The surface this binder covers is mostly greasy: a strand running from Thr3 to Gln8, together with Met40 on a helix and Phe82 and Val89 on other strands. Lys61 and Glu54 add charge. It belongs to the target, the PDZ domain of human caspase recruitment domain-containing protein 14 (CARD14). The binder is a nanobody.

Target sequence: QVTMLAFQGDALLEQISVIGGNLTGIFIHRVTPGSAADQMALRPGTQIVMVDYEASEPLFKAVLEDTTLEEAVGLLRRVDGFCCLSVKVNT
Starting binder sequence: QVQLVESGGGLVQAGGSLRLSCAASGYGFRIQDAGWFRQAPGKEREGVAAMNVDTGRALYADSVKGRFTISRDKGKNTVYLQMDSLKPEDTATYYCAANSPDDETPGYAHWGQGTQVTVSS

The predicted pose of the binder on its target:
């Protein structure tokens, strides 16, 4: 099930690391304790399906379900401020 | 059962103001994290503002900074979005989303049904 959250994504790749790619999806590997990501309950194993970040004009939006890991890291590196993530929440 | 109910939407002229409210109900439910999102017809839902209700720390999308203000009334378990200097491109259905301390899953667990904001030129 997909849901969304919005938080302070400054230097997002200092807050989280990711694994996966190539049709397997992009999943959180580590979350920096005390970071905004941690406070929003992002945890290892959470799948990131989309990032929406207003870093420049036009609005940056990236779908990560079918990316390579290298592509996903490159896209997530651009996030530095208010961001919205769409994530899969397992029940 | 938790319900979030948005109110305060309507039709307003460009340059005008509206104040949206998001009231949470449900036994024992307290808003800890909240966000406002919007969706225009034919477009994807986007984040507008977010707040940690305990600290009062607020975040805004660049498109609304300086025009929109998120706030809260902890006693009423309610979060607000003050929208000033409205533009036609702000026209959308606005949604409130929230978590409580008891919601330990990623993402906002509770979503309202939305309130329509229409800004005419």
């Amino acid at each position: 099930q997909v849901t969304m959250l919005a938080f302070q994504g400054d230097a997002l790749l200092e807050q989280i690391s990711v694994i996966g790619g190539n049709l397997t999806g992009i999943f959180i590997h580590r979350v920096t304790p005390g970071s905004a990501a941690d406070q929003m309950a992002l945890r290892p194993g959470t799948q990131i399906v989309m990032v929406d970040y207003e870093a420049s004009e036009p609005l940056f939006k990236a779908v990560l379900e079918d990316t390579t890991l290298e592509e996903a890291v490159g896209l997530l590196r651009r996030v530095d401020g208010f961001c919205c993530l769409s994530v899969k929440v397992n029940t | 059962q938790v319900q979030l109910v948005e109110s305060g939407g309507g039709l307003v002229q460009a340059g005008g103001s509206l104040r949206l409210s998001c009231a949470a109900s449900g036994y024992g439910f307290r808003i800890q994290d909240a966000g406002w999102f919007r969706q225009a017809p034919g477009k994807e839902r986007e984040g507008v503002a977010a707040m940690n209700v305990d600290t009062g720390r607020a975040l805004y999308a660049d498109s609304v900074k300086g025009r929109f203000t998120i706030s809260r009334d902890k006693g009423k378990n309610t979060v607000y979005l003050q929208m000033d200097s409205l533009k036609p491109e702000d026209t959308a259905t606005y949604y409130c989303a929230a978590n409580s301390p008891d919601d330990e899953t990623p993402g906002y667990a509770h979503w309202g049904q939305g309130t329509q904001v229409t800004v005419s030129s």

Residues are numbered sequentially along each chain shown, not by an antibody scheme. Whenever this text speaks of better or worse binding, it reports a computer's prediction; the structures are modelled too, and nothing here was measured.

In the starting design, binder Tyr108 in CDR3 holds the strand: its backbone hydrogen-bonds to target Thr3 and Met4, its side chain packs on Leu5 and Met40 and hydrogen-bonds to the backbone of Ala6. Leu59 in CDR2 covers Phe7, Gln8 and Phe82, and framework Glu44 forms a salt bridge with Lys61. Each candidate below is compared with the template, meaning the best design so far.

Candidate 1: positions 50, 106 and 107

If it isn't too much trouble, could you let me know whether alanine 50 to glycine, proline 106 to phenylalanine and glycine 107 to leucine, made together, are likely to hurt the interaction with the target? In the template, Ala50 (CDR2) rests against target Ala6 and Pro106 (CDR3) against Val89, while Gly107 only grazes the strand and Met40.

Prediction: Yes, they likely hurt it, and the template stays. The model gives no trustworthy placement for the new residues, so their contacts can't be read. Perhaps the larger CDR3 side chains lack room, but the three substitutions can't be told apart.

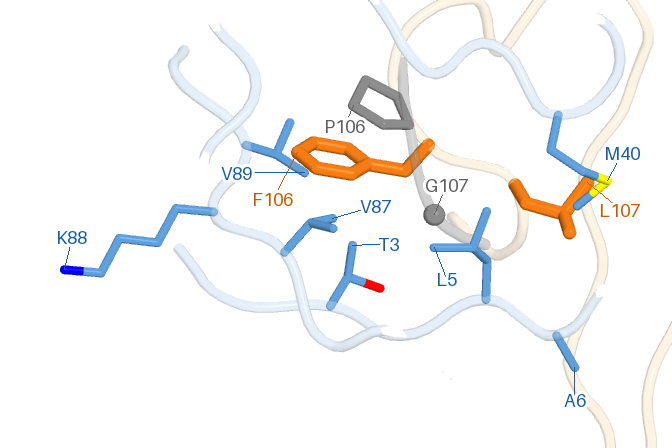
Proline 106 to phenylalanine and glycine 107 to leucine near target Leu5, Met40 and Val89, laid onto the earlier pose; old side chains are gray, new ones orange, target residues blue. Only one of the repeated predictions is pictured each time, with dashes for its possible hydrogen bonds; the text goes by what most predictions agree on, which may be fewer bonds.

Candidate 2: positions 33, 106 and 108

Please excuse the basic question, but what do aspartate 33 to threonine, proline 106 to isoleucine and tyrosine 108 to arginine do to affinity for the target? Asp33, in CDR1, packs on target Met40. Pro106 covers Val89, and Tyr108 makes the strand contacts described above.

Prediction: They reduce it, so the template is unchanged. Again the new contacts are too uncertain to describe. One likely factor is that arginine puts a charge where tyrosine's ring met greasy Leu5 and Met40.

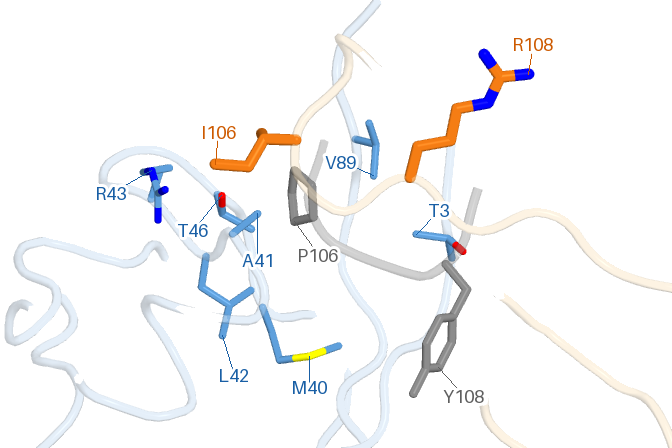
Proline 106 to isoleucine and tyrosine 108 to arginine near target Thr3, Met40, Leu42 and Val89, laid onto the earlier pose.

Candidate 3: position 99

Would ordering asparagine 99 to arginine give me a better binder than I have now? Asn99 sits in CDR3 and has no steady contact with the target.

Prediction: Yes, a better binder, and Arg99 joins the template. It now packs on target Met40. Elsewhere, the backbone of Gly107 hydrogen-bonds with that of Met40, and Trp111 hydrogen-bonds to Thr3. This is a lone substitution, so the gain is its own; probably the longer side chain reaches a surface that asparagine could not.

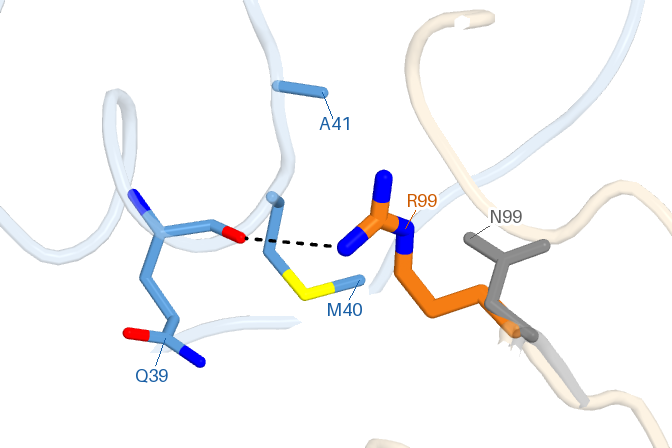
Asparagine 99 to arginine near target Gln39, Met40 and Ala41.

Candidate 4: positions 50, 106 and 107

Is the candidate with alanine 50 to isoleucine, proline 106 to glutamate and glycine 107 to leucine an improvement over the template for binding the target? Ala50 still packs on target Ala6. Pro106 now touches Leu42, Thr46 and Val89, and Gly107 holds its backbone bond with Met40.

Prediction: No, it's a large step backward, and the template stands. No dependable pose emerges for the replacements. Glutamate's charge probably suits greasy Leu42 and Val89 poorly, though its two companions may share the blame.

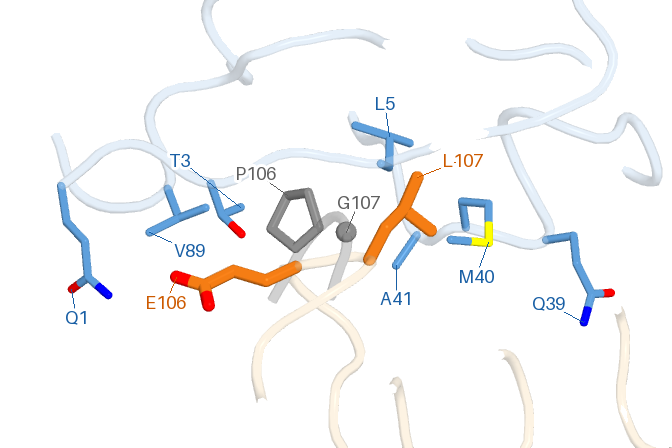
Proline 106 to glutamate and glycine 107 to leucine near target Leu5, Met40 and Val89, laid onto the earlier pose.

Candidate 5: positions 32, 52 and 108

If it isn't too much trouble, could you let me know whether glutamine 32 to histidine, asparagine 52 to tyrosine and tyrosine 108 to valine are likely to hurt the interaction? Gln32 (CDR1) and Asn52 (CDR2) have no steady target contact. Tyr108 keeps its earlier contacts and also packs on Met4.

Prediction: Yes, they likely hurt it badly; nothing is carried forward. The modelled positions are unreliable here. Valine is small and has no ring, so it may leave Leu5 and Met40 poorly covered.

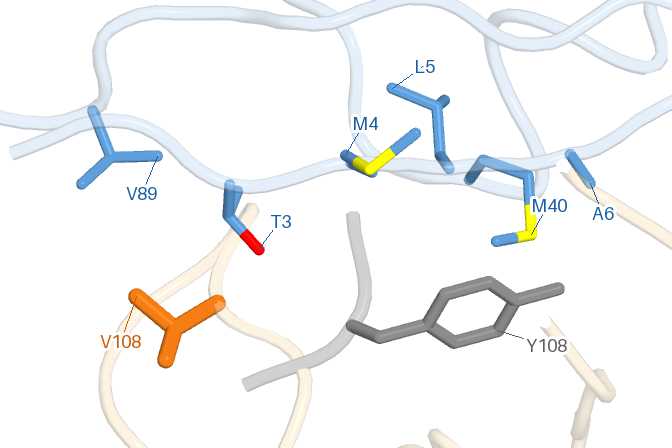
Tyrosine 108 to valine near target Thr3, Met4, Leu5 and Met40, laid onto the earlier pose.

Candidate 6: positions 32, 33 and 108

What do glutamine 32 to asparagine, aspartate 33 to tyrosine and tyrosine 108 to tryptophan do to affinity for the target? Gln32 is idle, Asp33 packs on Met40, and Tyr108 grips the strand.

Prediction: They reduce it greatly, and the template remains. The model can't place the new side chains with confidence. Tyrosine 33 and tryptophan 108 are both bulkier than what they replace, so crowding is a fair guess.

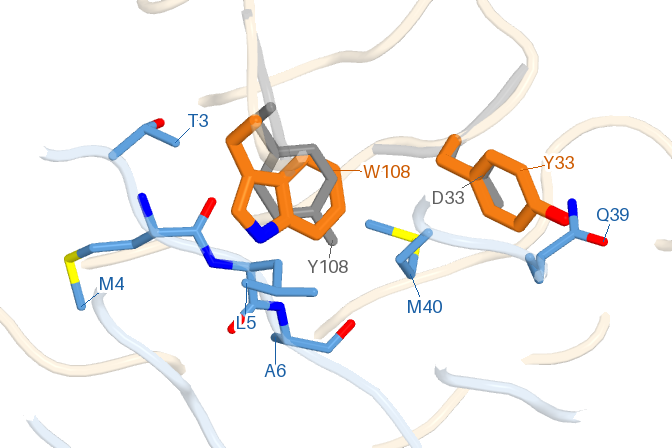
Aspartate 33 to tyrosine and tyrosine 108 to tryptophan near target Met4, Leu5, Gln39 and Met40, laid onto the earlier pose.

Candidate 7: positions 33, 50 and 108

Would ordering aspartate 33 to phenylalanine, alanine 50 to leucine and tyrosine 108 to histidine give me a better binder than I have now? These positions touch Met40, Ala6 and the Thr3 to Ala6 strand respectively, with Tyr108 also reaching Met40.

Prediction: No, a much worse binder, so the template holds. No new contact can be trusted. Histidine's ring is more polar than tyrosine's, which may suit Leu5 and Met40 less, but the trio was tested only as a set.

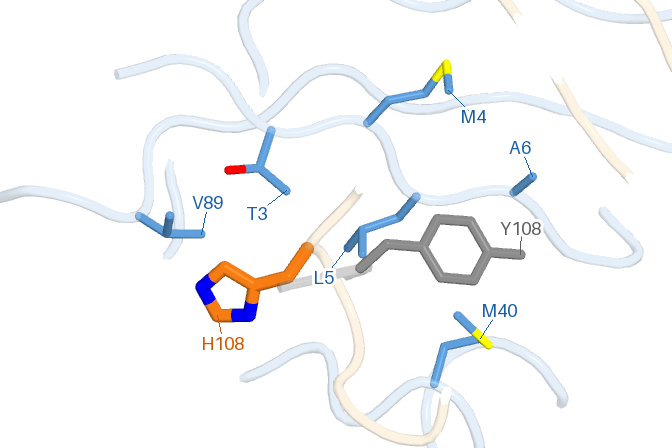
Tyrosine 108 to histidine near target Thr3, Met4, Leu5 and Met40.

Candidate 8: positions 33, 50 and 105

Is the candidate with aspartate 33 to tyrosine, alanine 50 to aspartate and threonine 105 to leucine an improvement over the template? Asp33 packs on Met40 and Ala50 on Ala6; Thr105, in CDR3, just brushes Ala41.

Prediction: No, it falls far behind, and the template is kept. The interface is too poorly defined to list contacts. Aspartate 50 would set a charge against nonpolar Ala6, a plausible cost.

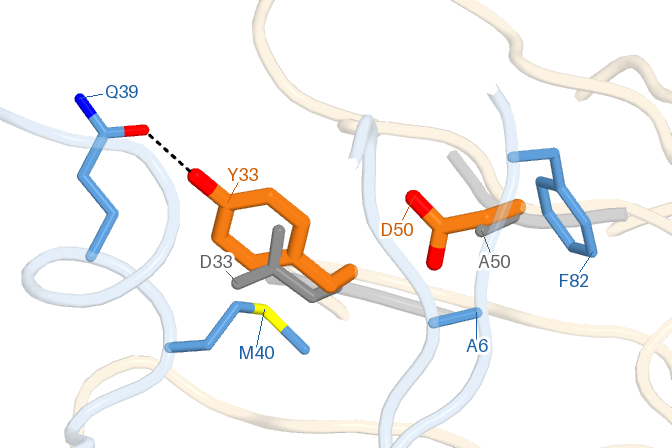
Aspartate 33 to tyrosine and alanine 50 to aspartate near target Ala6, Gln39, Met40 and Phe82.

Candidate 9: positions 33, 50 and 52

Could you let me know whether aspartate 33 to glycine, alanine 50 to leucine and asparagine 52 to leucine are likely to hurt the interaction? Asp33 covers Met40, Ala50 meets Ala6, and Asn52 makes no steady contact.

Prediction: Yes, they likely do serious harm, and the template survives intact. The new arrangement can't be read reliably. Glycine has no side chain to cover Met40, which may be part of the loss.

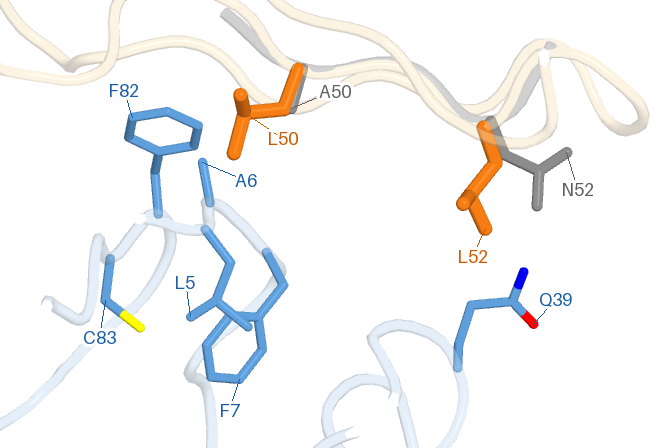
Alanine 50 to leucine and asparagine 52 to leucine near target Ala6, Phe7, Gln39 and Phe82, laid onto the earlier pose.

Candidate 10: positions 52, 99 and 107

What do asparagine 52 to glycine, arginine 99 to valine and glycine 107 to asparagine do to affinity for the target? Asn52 is still idle, Arg99 packs on Met40, and Gly107 shares a backbone bond with the same residue.

Prediction: They lower it sharply, and Arg99 stays in the template. No replacement settles into a credible position. Valine is much shorter than arginine, so reach is probably lost.

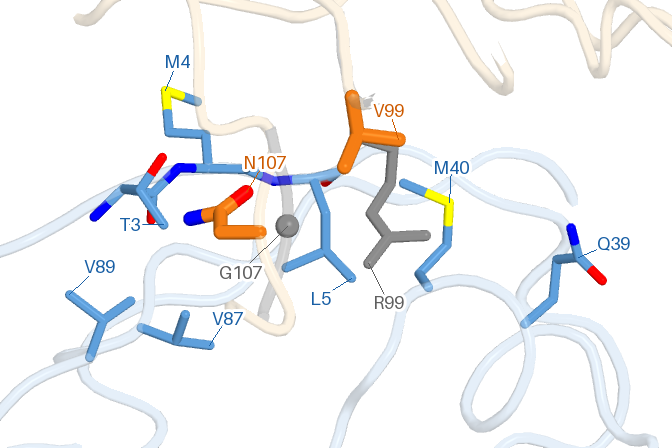
Arginine 99 to valine and glycine 107 to asparagine near target Leu5, Gln39, Met40 and Val89, laid onto the earlier pose.

Candidate 11: position 55

Would ordering threonine 55 to valine give me a better binder than I have now? Thr55 lies in CDR2 without a steady target contact.

Prediction: No, an equivalent binder; the template keeps threonine. Valine makes no steady contact either, so there is probably little to gain or lose.

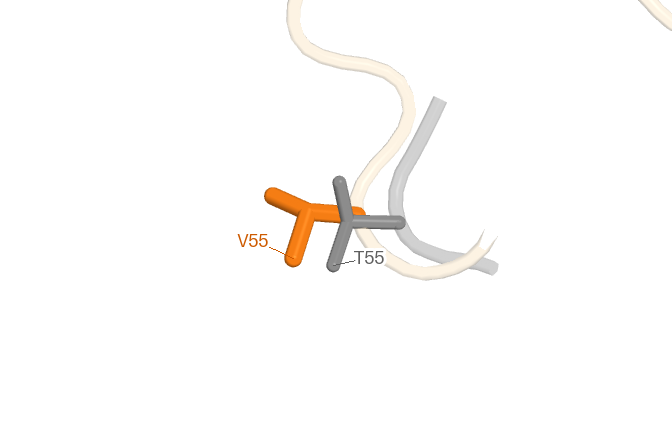
Threonine 55 to valine, with no target residue close enough to be drawn.

Candidate 12: positions 32, 59 and 108

Is the candidate with glutamine 32 to histidine, leucine 59 to glutamine and tyrosine 108 to serine an improvement over the template? Gln32 touches nothing steadily, Leu59 covers Phe7, Gln8 and Phe82, and Tyr108 holds the strand.

Prediction: No, it's a big step down, and the template continues. The model offers no firm contacts. Glutamine and serine both put polar groups where greasy surface was covered, a likely weakness.

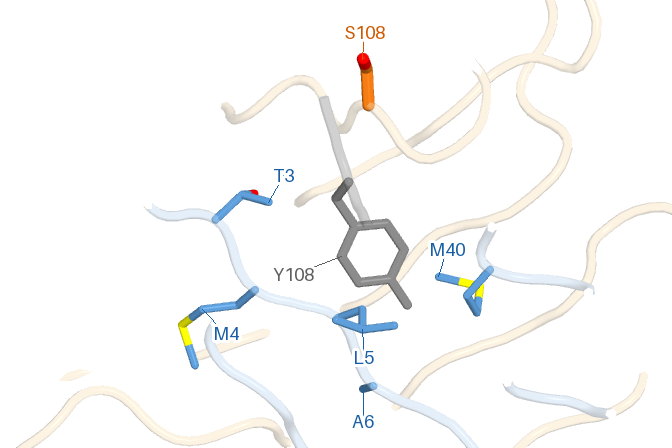
Tyrosine 108 to serine near target Thr3, Met4, Leu5, Ala6 and Met40, laid onto the earlier pose.

Candidate 13: positions 33, 105 and 106

Could you let me know whether aspartate 33 to asparagine, threonine 105 to asparagine and proline 106 to serine are likely to hurt the interaction? Asp33 packs on Met40, Thr105 barely meets Ala41, and Pro106 packs on Leu42, Thr46 and Val89.

Prediction: No, they should actually help, and all three enter the template. Asn33 still packs on Met40, and Asn105 takes over Val89. Ser106 keeps Leu42 and Thr46, and its side chain hydrogen-bonds to Thr46 and to the backbones of Ala41 and Arg43. Those polar bonds, which proline's side chain can't make, may explain the gain, though credit can't be divided.

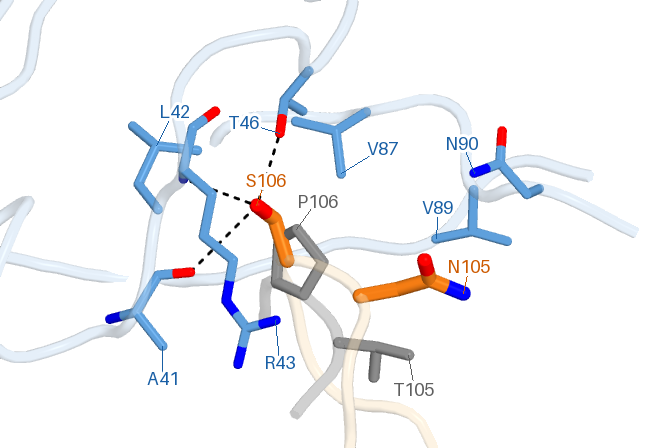
Threonine 105 to asparagine and proline 106 to serine near target Ala41, Leu42, Arg43, Thr46 and Val89.

Candidate 14: positions 33, 106 and 108

What do asparagine 33 to glutamate, serine 106 to asparagine and tyrosine 108 to phenylalanine do to affinity for the target? Asn33 packs on Met40 and Ser106 has its new hydrogen bonds. Tyr108 keeps its backbone bonds and packing, but its side-chain bond to Ala6 no longer appears in the template.

Prediction: They cut it heavily, so none is adopted. The new contacts are unresolved. Asparagine is larger than serine and may not fit the same bonds, but no single substitution can be blamed.

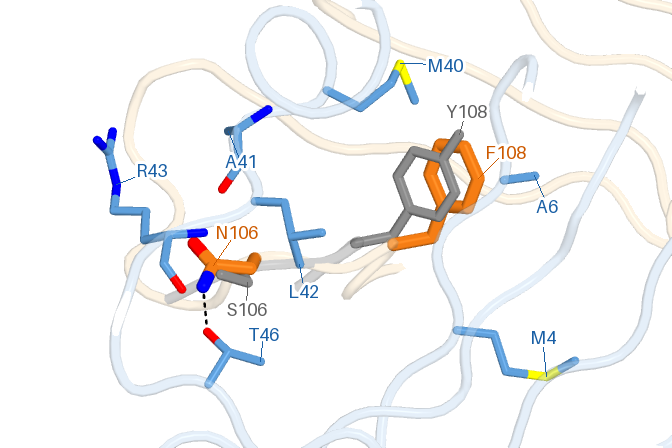
Serine 106 to asparagine and tyrosine 108 to phenylalanine near target Met40, Ala41, Arg43 and Thr46.

Candidate 15: positions 33, 105 and 106

Would ordering asparagine 33 to aspartate, asparagine 105 to serine and serine 106 to glycine give me a better binder than I have now? The three residues touch Met40, Val89 and the Ala41 to Thr46 loop, in that order.

Prediction: No, a worse binder, and the template stays. Asp33 still packs on Met40 and Ser105 on Val89, and binder Phe37 gains Leu5. Gly106 keeps only a backbone bond with Ala41; losing serine's side-chain bonds is the likeliest cost.

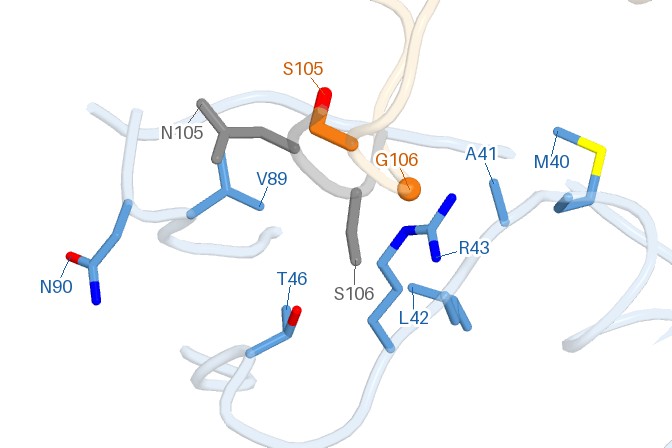
Asparagine 105 to serine and serine 106 to glycine near target Ala41, Leu42, Arg43, Thr46 and Val89.

Candidate 16: positions 57, 59 and 108

Is the candidate with arginine 57 to alanine, leucine 59 to tyrosine and tyrosine 108 to phenylalanine an improvement over the template? Arg57, in CDR2, scarcely meets Gln39. Leu59 covers Phe7, Gln8 and Phe82, and Tyr108 packs on Met4, Leu5 and Met40.

Prediction: Yes, a very large improvement, and all three are carried forward. Ala57 packs on Gln39, and Tyr59 adds Ala36 and Met40 to its old contacts. Phe108 keeps the backbone bonds and still packs on Leu5 and Met40. Asn33 and Asn52 now hydrogen-bond to the backbone of Gln39, and Ala50 also meets Met40. Tyrosine's larger aromatic side chain probably helps at 59, but the three shares can't be separated.

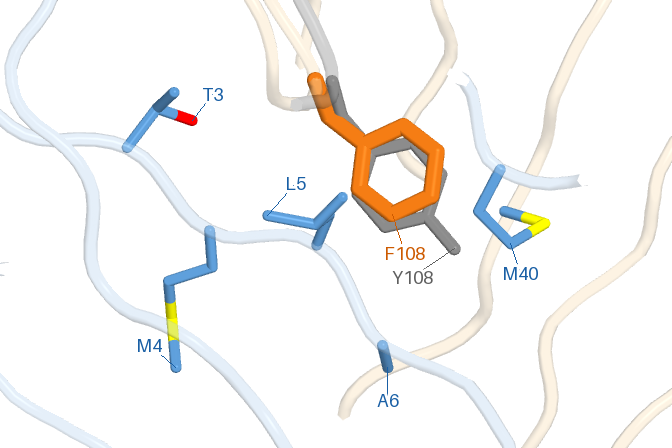
Tyrosine 108 to phenylalanine near target Thr3, Met4, Leu5, Ala6 and Met40.

The best design

Candidate 16 is the best overall, predicted to bind far better than the starting design, with a confidently modelled interface.

Best binder sequence: QVQLVESGGGLVQAGGSLRLSCAASGYGFRIQNAGWFRQAPGKEREGVAAMNVDTGAAYYADSVKGRFTISRDKGKNTVYLQMDSLKPEDTATYYCAARSPDDENSGFAHWGQGTQVTVSS

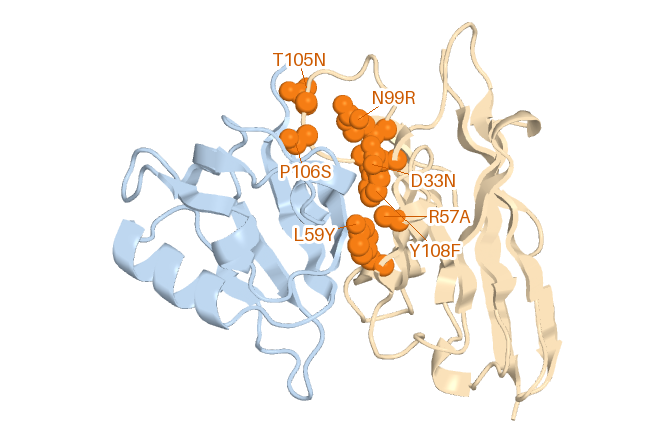
The whole complex, target pale blue and binder pale orange, with side chains that differ from the start shown as orange spheres.

What this target wants from a binder

The predictions favor a greasy, aromatic center with polar contacts around it. At 108, phenylalanine serves in the best design; arginine, valine, tryptophan, histidine and serine appear only in losing sets. Phenylalanine also lost once, beside glutamate 33 and asparagine 106, so its company matters. At 59, tyrosine looks favorable and glutamine doubtful.

Around Met40 and Gln39, asparagine 33 combines packing with a hydrogen bond. Aspartate is workable there, while threonine, glycine, glutamate and the large aromatics all sat in losing sets. Position 50 seems to want alanine: glycine, isoleucine, leucine and aspartate never appeared in a winner. Arginine at 99 has the clearest support, having been tested alone, although it now sits near target Arg43, a like charge worth watching.

Against the Ala41 to Thr46 loop, serine at 106 is favored over the bulkier or charged choices and over glycine. Asparagine 105 suits Val89 and Asn90. Threonine 55 looked replaceable when idle, but it contacts Gln39 in the best design, so that result may no longer hold. Glu44, paired with Lys61, was never varied and is sensible to keep.

Most failures came as sets, so these are leanings about combinations, not verdicts on single residues.